The binder covers a largely helical surface of a flavin reductase from Micromonospora, where small and aliphatic side chains lie among several arginines, and reaches across to a patch near the C terminus. It is an antibody Fv, with a heavy chain (HC) and a light chain (LC). All structures and binding outcomes described here come from computation, and none has been measured.

Target sequence: MWTCDACGRDWPCPATRATPTDAARRATLIPEFSRITRRAIRDLRGRPGGPDPIAIVRRFLWFLPLTDEEARAVALRLR

Starting design: VH: EVQLLESGGGLVQPGGSLRLSCAASGFTEFIFFMMWVRQAPGKGLEWVSGIPFFVSTPVYADSVKGRFTISRDNSKNTLYLQMNSLRAEDTAVYYCAYPDDDFDVGGIMDIWGQGTMVTVSS VL: DIQMTQSPSTLSASVGDRVTITCRASQSIGNYLAWYQQKPGKAPKLLIYKASTLHSGVPSRFSGSGSGTEFTLTISSLQPDDFATYYCQQYYSLYTFGQGTKVEIK

In silico complex, binder last:
């Protein structure tokens, strides 16, 4: 579920995360990926060796330049 | 079940202001995104504005930017649209809309209110 | 801004007919397209999202296809409940509705 079938790496694929986004595109990505991030926090947080919520937020909301404080606040609101 | 109730519509003169409200009830899940969509009489649908929950970056259609302000009060599950400098072309039924928590795609409006009519006329 | 153009604007059809409505985007939107049904005096109802995914509770006679710039909504056998206005909506970059297609009784 959280891996890319094409490359076997963490989803979203590195190529997807490297693609530039403008403000209008980011506006529609936010609602889509907020829901994805919430599911990922619930799916990944309870597992041994699982990533912390800040890392999850940075992975699935990669198009937002969040500080650690902002990412932590987002993770708390989405959980 | 889930209900959206718009209010605050009415008759207003050009240059006037109105504040629309949308009260949400019956939700069991978190509301990530909220929108306003309008429809002029006999015309099609037009997206007006949206606001995500955790990012203080609301978005607006160009036709309303600078005149309308969207906001939300999460403690009351209420969405607001402050409309200033109203014009005749703002005459429409205004709907609030929320994506269903079953959706994994942003911008999908599954749950709609009944609408509130705004008439801007001399 | 992404423009969405629907055709036809009005369509007359009989119960049992196959109905096809098209929607064209002014630039590629991938599969970020939704279809809505609206009856007079009512709020719109979501039918299809991601161009081809049927929303829960929508009858299987509705289907969507397309990607990029060209999209189609099909009603395989029109029913009395399907006389309504249909809108496409892109949600790739902000949000834009098509102008609507009214499906009327022939």
């Amino acid at each position: 579920m959280w891996t890319c079938d094409a490359c076997g790496r963490d989803w979203p694929c590195p190529a997807t995360r490297a693609t530039p986004t403008d403000a209008a595109r980011r506006a529609t990505l936010i609602p889509e990926f907020s829901r994805i991030t919430r599911r990922a926090i619930r799916d990944l947080r309870g597992r041994p060796g699982g990533p912390d919520p800040i890392a999850i937020v940075r992975r699935f909301l990669w198009f937002l330049p969040l500080t650690d404080e902002e990412a932590r606040a987002v993770a708390l609101r989405l959980r | 079940e889930v209900q959206l109730l718009e209010s605050g519509g009415g008759l207003v003169q050009p240059g006037g202001s109105l504040r629309l409200s949308c009260a949400a009830s019956g939700f069991t899940e978190f509301i990530f995104f909220m929108m306003w969509v309008r429809q002029a009489p006999g015309k099609g649908l037009e997206w007006v504005s949206g606001i995500p929950f955790f990012v203080s970056t609301p978005v607006y259609a160009d036709s309303v930017k600078g005149r309308f302000t969207i906001s939300r009060d999460n403690s009351k599950n209420t969405l607001y649209l402050q409309m200033n400098s109203l014009r005749a072309e703002d005459t429409a039924v205004y709907y609030c809309a929320y994506p269903d928590d079953d959706f994994d795609v942003g911008g999908i409006m599954d749950i709609w209110g009944q609408g509130t009519m705004v008439t801007v006329s001399s | 801004d992404i423009q969405m153009t629907q055709s036809p604007s009005t369509l007359s059809a009989s119960v049992g007919d196959r109905v096809t409505i098209t929607c064209r985007a002014s630039q590629s939107i991938g599969n970020y397209l939704a279809w809505y049904q609206q009856k007079p005096g009512k709020a719109p109802k979501l039918l299809i999202y991601k161009a081809s995914t049927l929303h829960s509770g929508v009858p299987s006679r509705f289907s969507g296809s397309g990607s990029g710039t060209e999209f189609t909504l099909t009603i395989s056998s029109l029913q009395p409940d399907d006389f309504a206005t249909y809108y496409c909506q892109q949600y790739y970059s902000l949000y834009t509705f098509g102008q609507g297609t009214k499906v009327e009784i022939k």

Numbering runs sequentially along each chain, and residues without an HC or LC label belong to the target. Each step makes substitutions in the best design so far, called the template, and is compared with it.

The first step, HC V59W, is predicted to leave binding as it is. In CDR-H2, valine touches only Ala27, whereas tryptophan also reaches Arg26 and Ile30 and hydrogen-bonds to the Ala23 backbone. The added contact brings no evident benefit, and the template keeps valine.

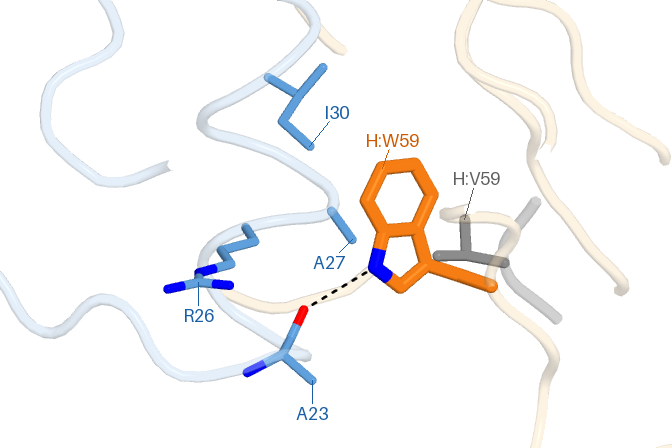
HC V59W beside Ala23, Arg26, Ala27 and Ile30, with the old side chain gray, the new one orange and target residues blue. In every panel, a dashed line is a polar contact in that particular model; the discussion ignores those that don't recur across predictions.

For HC F32L with LC Y32R, the prediction is an improvement. In CDR-H1, leucine keeps the phenylalanine's contacts with Ser34, Arg35 and Arg38 and with Leu78. In CDR-L1, arginine turns a hydrogen bond to Glu32 into a salt bridge, although it approaches the like-charged Arg25. Either substitution could be responsible, and both enter the template.

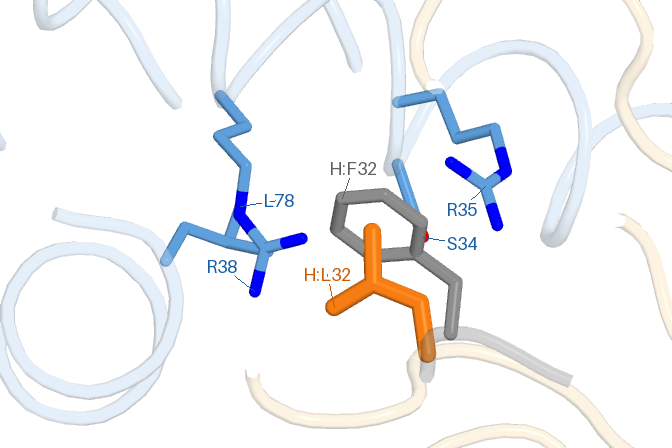
HC F32L with Ser34, Arg35, Arg38 and Leu78.

Against this template, HC T57Y is predicted to give a better binder. Threonine only grazes Ile30, while tyrosine lies against Ala27, Ile30 and Leu64 and hydrogen-bonds to the Ala23 backbone. The ring probably covers nonpolar surface that the short side chain cannot reach. It is carried forward, although HC Phe53 loses its contacts with the C-terminal patch.

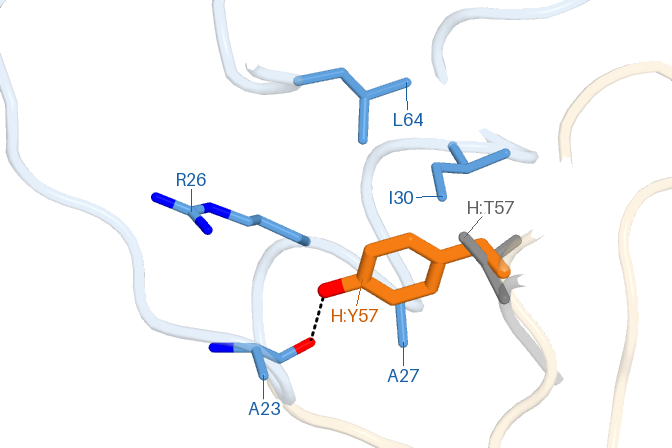
HC T57Y with Ala23, Arg26, Ala27, Ile30 and Leu64.

With HC P99I and HC F103E in CDR-H3, computed affinity holds. Isoleucine reaches Pro31, where proline has no lasting contact, and glutamate trades the ring's contacts with Ile36 and Arg39 for a salt bridge to Arg39. HC Glu29 meanwhile loses its salt bridges, which may offset the gains. Neither substitution is kept.

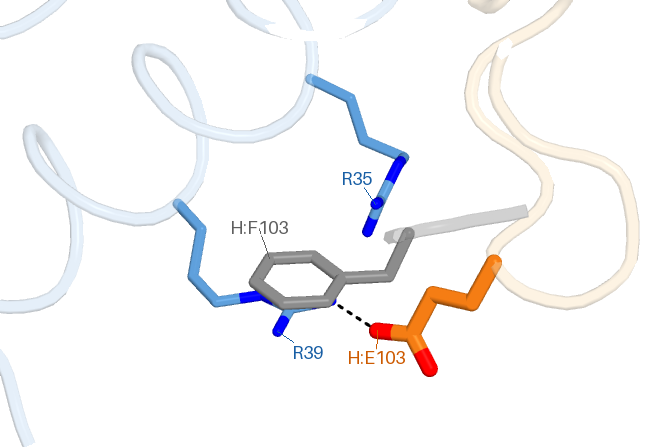
HC F103E near Arg35 and Arg39, with the old binder superimposed on the new pose.

In this binder, HC F54L does not alter modelled binding. Leucine no longer lies against Ile30 or Arg77, but retains Ser34, Val74, Leu78 and the backbone hydrogen bond to Arg77. An aliphatic side chain apparently serves this mostly nonpolar patch as well as a ring. The template is unchanged.

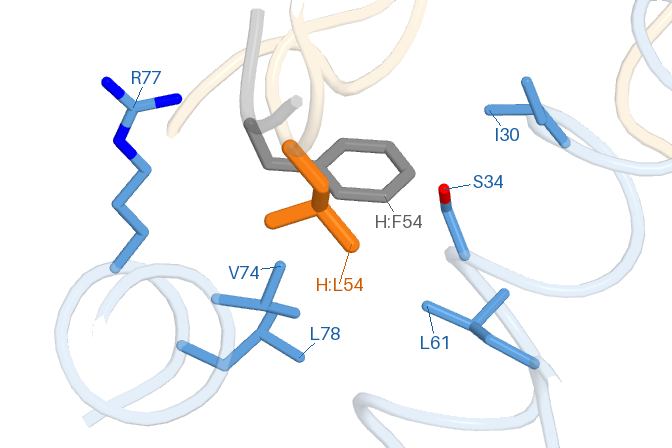
HC F54L among Ile30, Ser34, Leu61, Val74, Arg77 and Leu78.

Should HC P52A and HC G106A be adopted, the target is expected to be held about equally tightly. The first loosens a CDR-H2 contact with Ile30, and the second brings a CDR-H3 methyl group against Glu32, which glycine only brushes. These small side chains seem tolerated, but the pair is not kept.

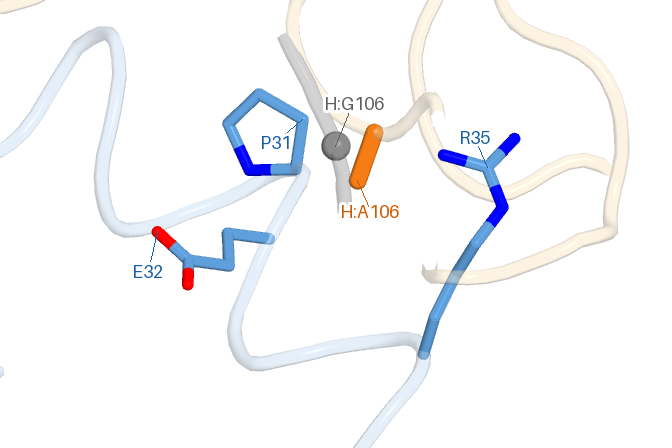
HC G106A near Pro31, Glu32 and Arg35.

HC P52F with LC Y92H greatly weakens predicted binding. Phenylalanine extends the Ile30 contact to Ala27 and Pro31, but the binder sits differently and HC Glu29 loses its salt bridge to Arg42. In CDR-L3, histidine keeps the backbone hydrogen bond to Thr28 but loses tyrosine's hold on Arg25. Crowding by the new ring, the lost Arg25 contact or both may be responsible, and the pair is discarded.

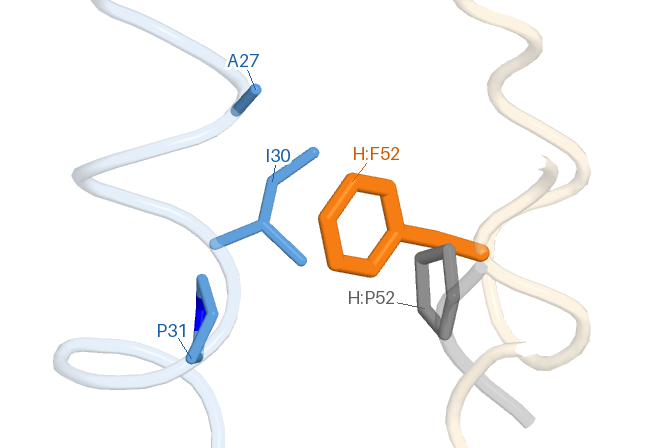
HC P52F against Ala27, Ile30 and Pro31.

The modelled result for HC F54L with LC S93D is a neutral change. Leucine again covers most of the phenylalanine's patch. Serine in CDR-L3 only skims Ala24, Arg25 and Thr28, and the aspartate replacing it lies near the like-charged Asp22 without forming a salt bridge. The template stands.

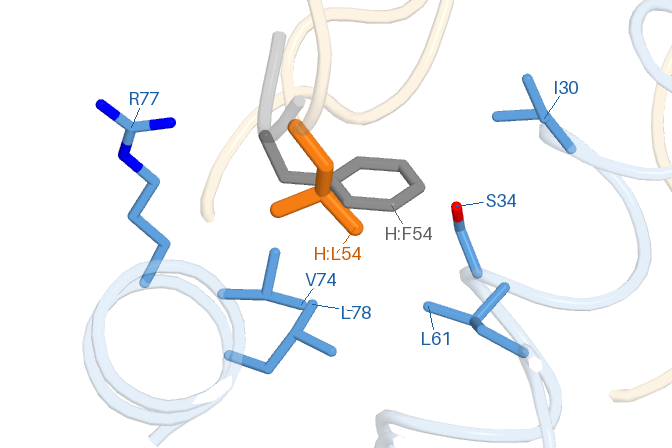
HC F54L with Ile30, Ser34, Leu61, Val74, Arg77 and Leu78.

HC F33G with HC G107V is predicted to make a far poorer binder. In the template, the CDR-H1 ring rests on Pro31 and the CDR-H3 glycine lies just beside that proline. The variant cannot be placed reliably on the target, so its contacts are unknown. Removing the ring or crowding the glycine site could each disturb the fit, and neither substitution is retained.

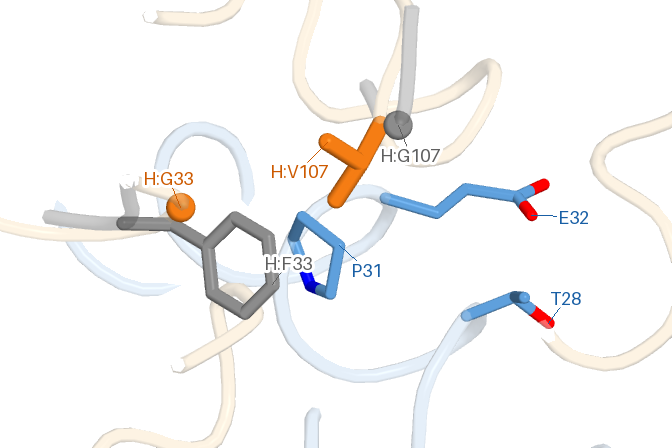
HC F33G and HC G107V near Thr28, Pro31 and Glu32, with the variant superimposed on the earlier design's pose.

As a result of HC L32P and HC F54G, computed affinity decreases. Proline gives up leucine's contacts with Ser34, Arg35 and Arg38, and glycine scarcely reaches Val74, Arg77 and Leu78. Both remove nonpolar bulk and may alter loop shape, so their effects cannot be separated. The pair is rejected.

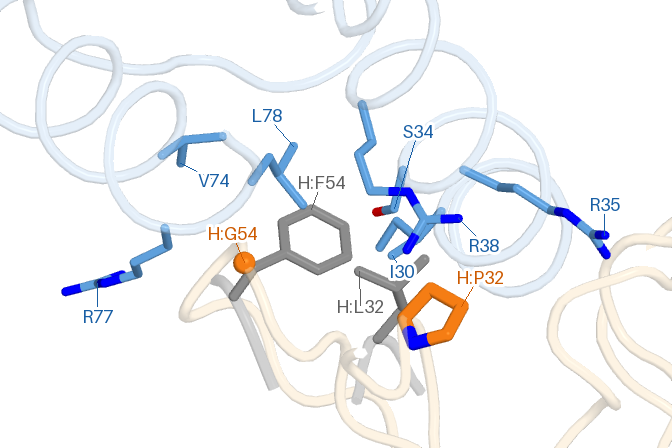
HC F54G and HC L32P with Ile30, Ser34, Arg35, Arg38, Val74, Arg77 and Leu78.

Together, HC Y57F and HC F103E do not appreciably alter predicted binding. Phenylalanine lacks the hydrogen bond to Ala23 and leaves Ala27 and Leu64, but lies against Arg26 and Ile30. Glutamate again pairs with Arg39. This suggests that the ring at HC 57 matters more than its hydroxyl. The template stays as it is.

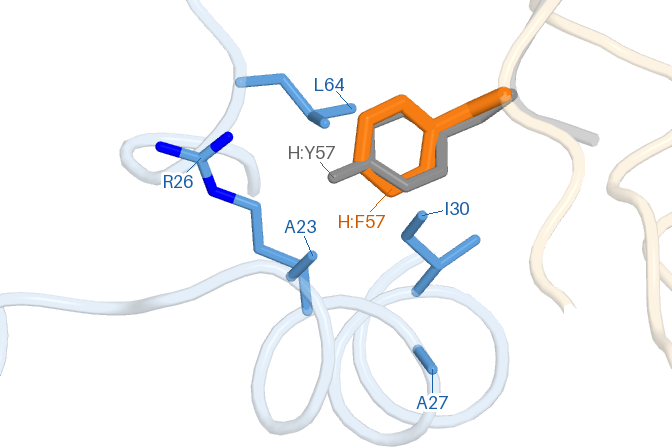
HC Y57F with Ala23, Arg26, Ala27, Ile30 and Leu64.

With HC G107I and LC Y92D, the target is expected to be held much more weakly. Isoleucine presses against Pro31, while aspartate keeps the backbone bond to Thr28 but loses Arg25 despite its complementary charge. Both positions have now featured repeatedly in large predicted losses, though never alone. The template keeps glycine and tyrosine.

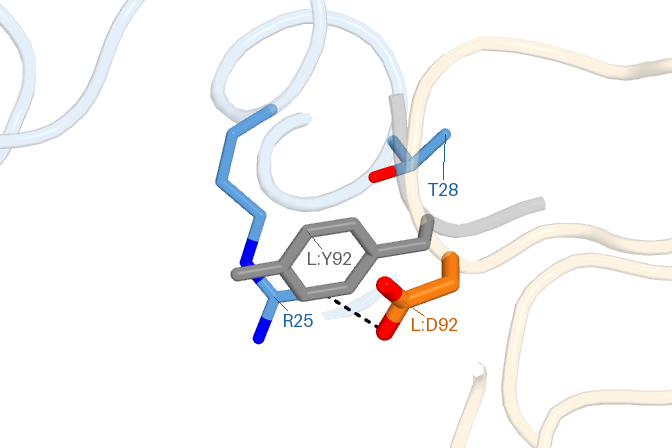
LC Y92D beside Arg25 and Thr28.

On its own, HC F103E leaves modelled binding essentially where it was. The ring's contacts with Ile36 and Arg39 disappear, and this time glutamate finds no stable partner. Neither the ring nor the salt bridge seen earlier appears to contribute much, and the substitution is not adopted.

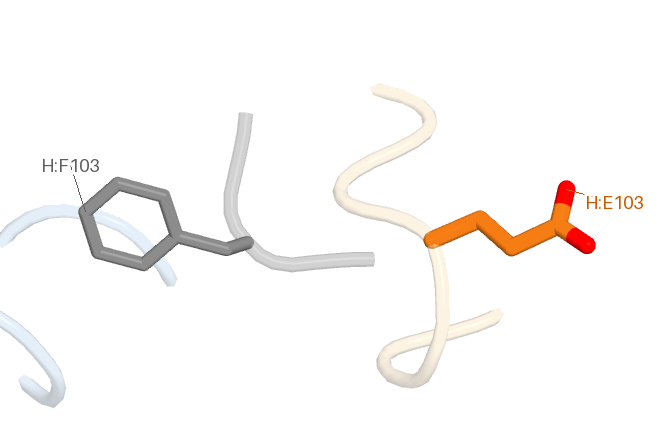
HC F103E, with the old binder superimposed on the new pose and no target residue close enough to be drawn.

For HC Y57S with HC G106K, the prediction is a setback. Serine loses all of tyrosine's contacts, and lysine makes no lasting contact where glycine brushes Pro31 and Glu32. The loss fits the earlier benefit of a ring at HC 57, although a positive charge near this arginine-rich surface may also count. Both are set aside.

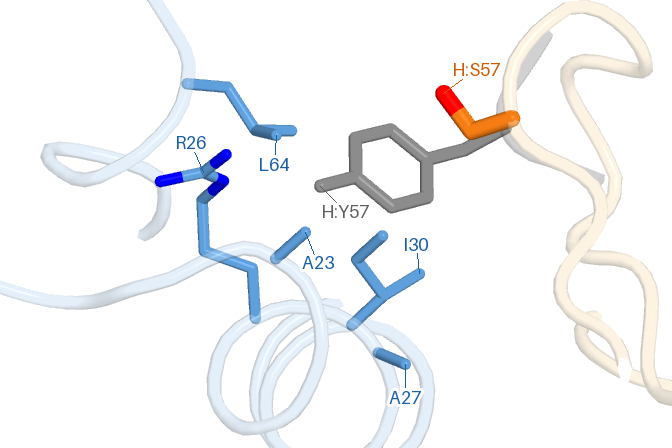
HC Y57S with Ala23, Arg26, Ala27, Ile30 and Leu64.

Against the template, HC F54L with LC R32Y is predicted to give an equivalent binder. Leucine keeps the C-terminal patch but loses Ile30 and the backbone bond to Arg77. The restored tyrosine hydrogen-bonds to Glu32 in place of the salt bridge and removes the like charge near Arg25. Either way of engaging Glu32 therefore seems adequate, and the template is retained.

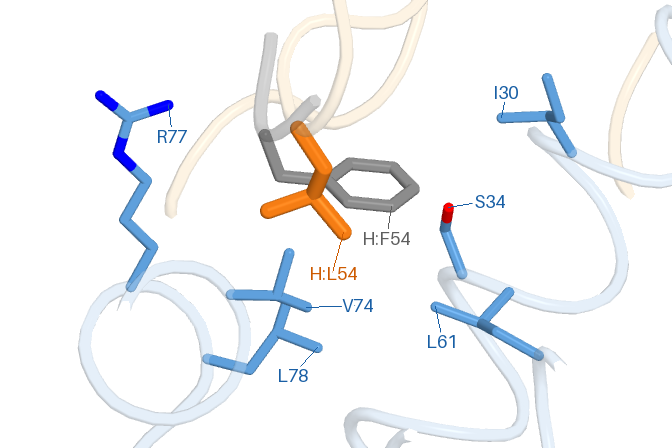
HC F54L beside Ile30, Ser34, Leu61, Val74, Arg77 and Leu78.

Under HC E29Q and HC G106K, computed affinity falls. In CDR-H1, glutamine replaces the salt bridges to Arg38 and Arg42 with a hydrogen bond to Arg38, and the lysine only grazes Arg35. Both make the binder more positive opposite arginines, a plausible cause, although neither is tested alone. They are not carried forward.

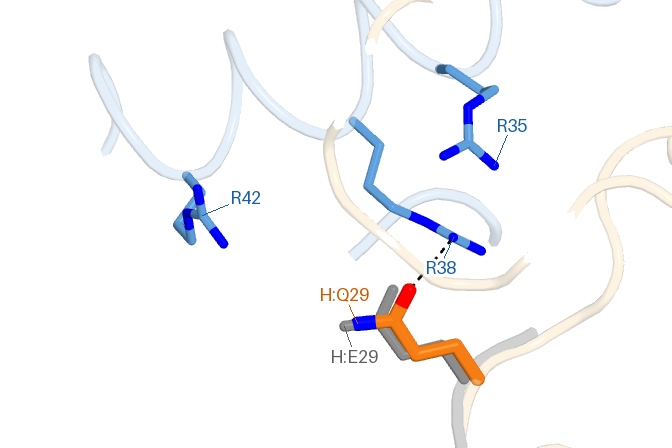
HC E29Q with Arg35, Arg38 and Arg42.

In combination, HC P52A and HC F54L boost predicted binding. Alanine maintains the Ile30 contact, while leucine releases Ile30 and keeps Ser34, Val74, Arg77 and Leu78. HC Val55 gains Leu64, and the HC Val105 backbone bonds to Arg35. Each substitution has appeared in neutral variants, so the smaller side chains may help CDR-H2 settle only when combined, though the contacts do not establish this. Both enter the template.

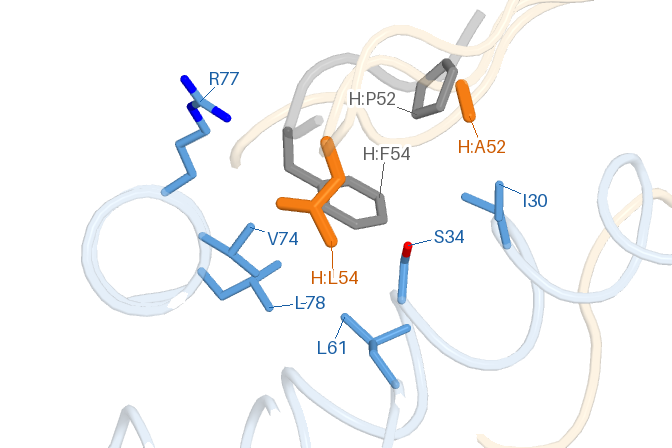
HC F54L and HC P52A with Ile30, Ser34, Leu61, Val74, Arg77 and Leu78.

Should HC V59F and LC Y95F be adopted, the target is expected to be held more weakly. The HC ring adds Arg26 to valine's Ala27 contact, while HC Tyr57 loses Arg26 and its bond to Ala23. In CDR-L3, phenylalanine keeps Ala27 and Thr28 but cannot hydrogen-bond to the Ala27 backbone. The missing hydroxyl or competition between neighboring HC rings could explain the loss, and neither substitution is kept.

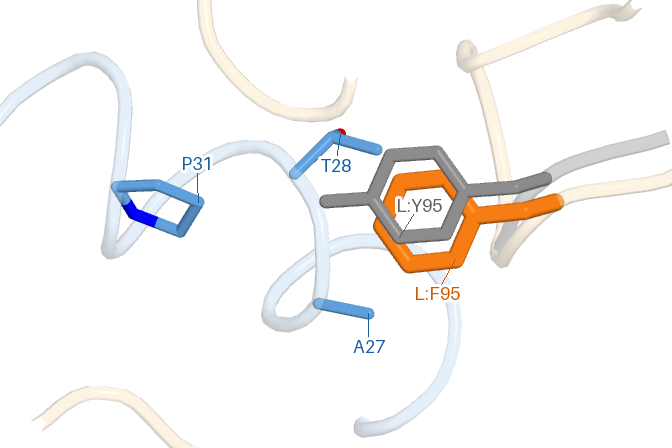
LC Y95F with Ala27, Thr28 and Pro31.

The best design overall carries HC F32L, P52A, F54L and T57Y together with LC Y32R. It is predicted to bind far better than the starting design, with moderate confidence in the modelled interface.

Final design: VH: EVQLLESGGGLVQPGGSLRLSCAASGFTEFILFMMWVRQAPGKGLEWVSGIAFLVSYPVYADSVKGRFTISRDNSKNTLYLQMNSLRAEDTAVYYCAYPDDDFDVGGIMDIWGQGTMVTVSS VL: DIQMTQSPSTLSASVGDRVTITCRASQSIGNRLAWYQQKPGKAPKLLIYKASTLHSGVPSRFSGSGSGTEFTLTISSLQPDDFATYYCQQYYSLYTFGQGTKVEIK

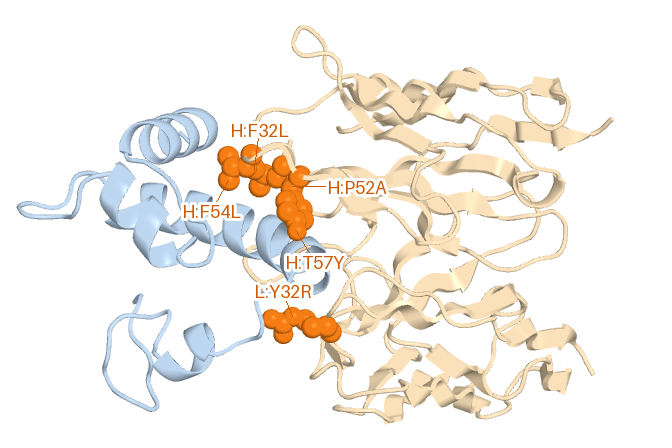
The whole final complex, with the target pale blue, the binder pale orange and side chains that differ from the start shown as orange spheres.

For this target, the predictions favor nonpolar cover of the helix from Ala27 to Arg38 and of the patch formed by Val74, Arg77 and Leu78. The clearest preference is for an aromatic ring at HC 57, against Ile30. Leucine suits HC 32, and alanine at HC 52 pairs well with leucine at HC 54. On evidence from paired substitutions, they also favor keeping HC Phe33 on Pro31, HC Glu29 opposite Arg38 and Arg42, and LC Tyr92 and LC Tyr95 along Arg25 to Thr28. Arginine or tyrosine at LC 32 can engage Glu32, and HC 103 accepts either phenylalanine or glutamate.

The substitutions to avoid, each seen only with a partner, are bulk at HC 52 or HC 107, lysine at HC 106, proline at HC 32, and loss of the large side chains at HC 33, 54 or 57. Added contact alone, as with the larger rings at HC 59, does not ensure better predicted binding.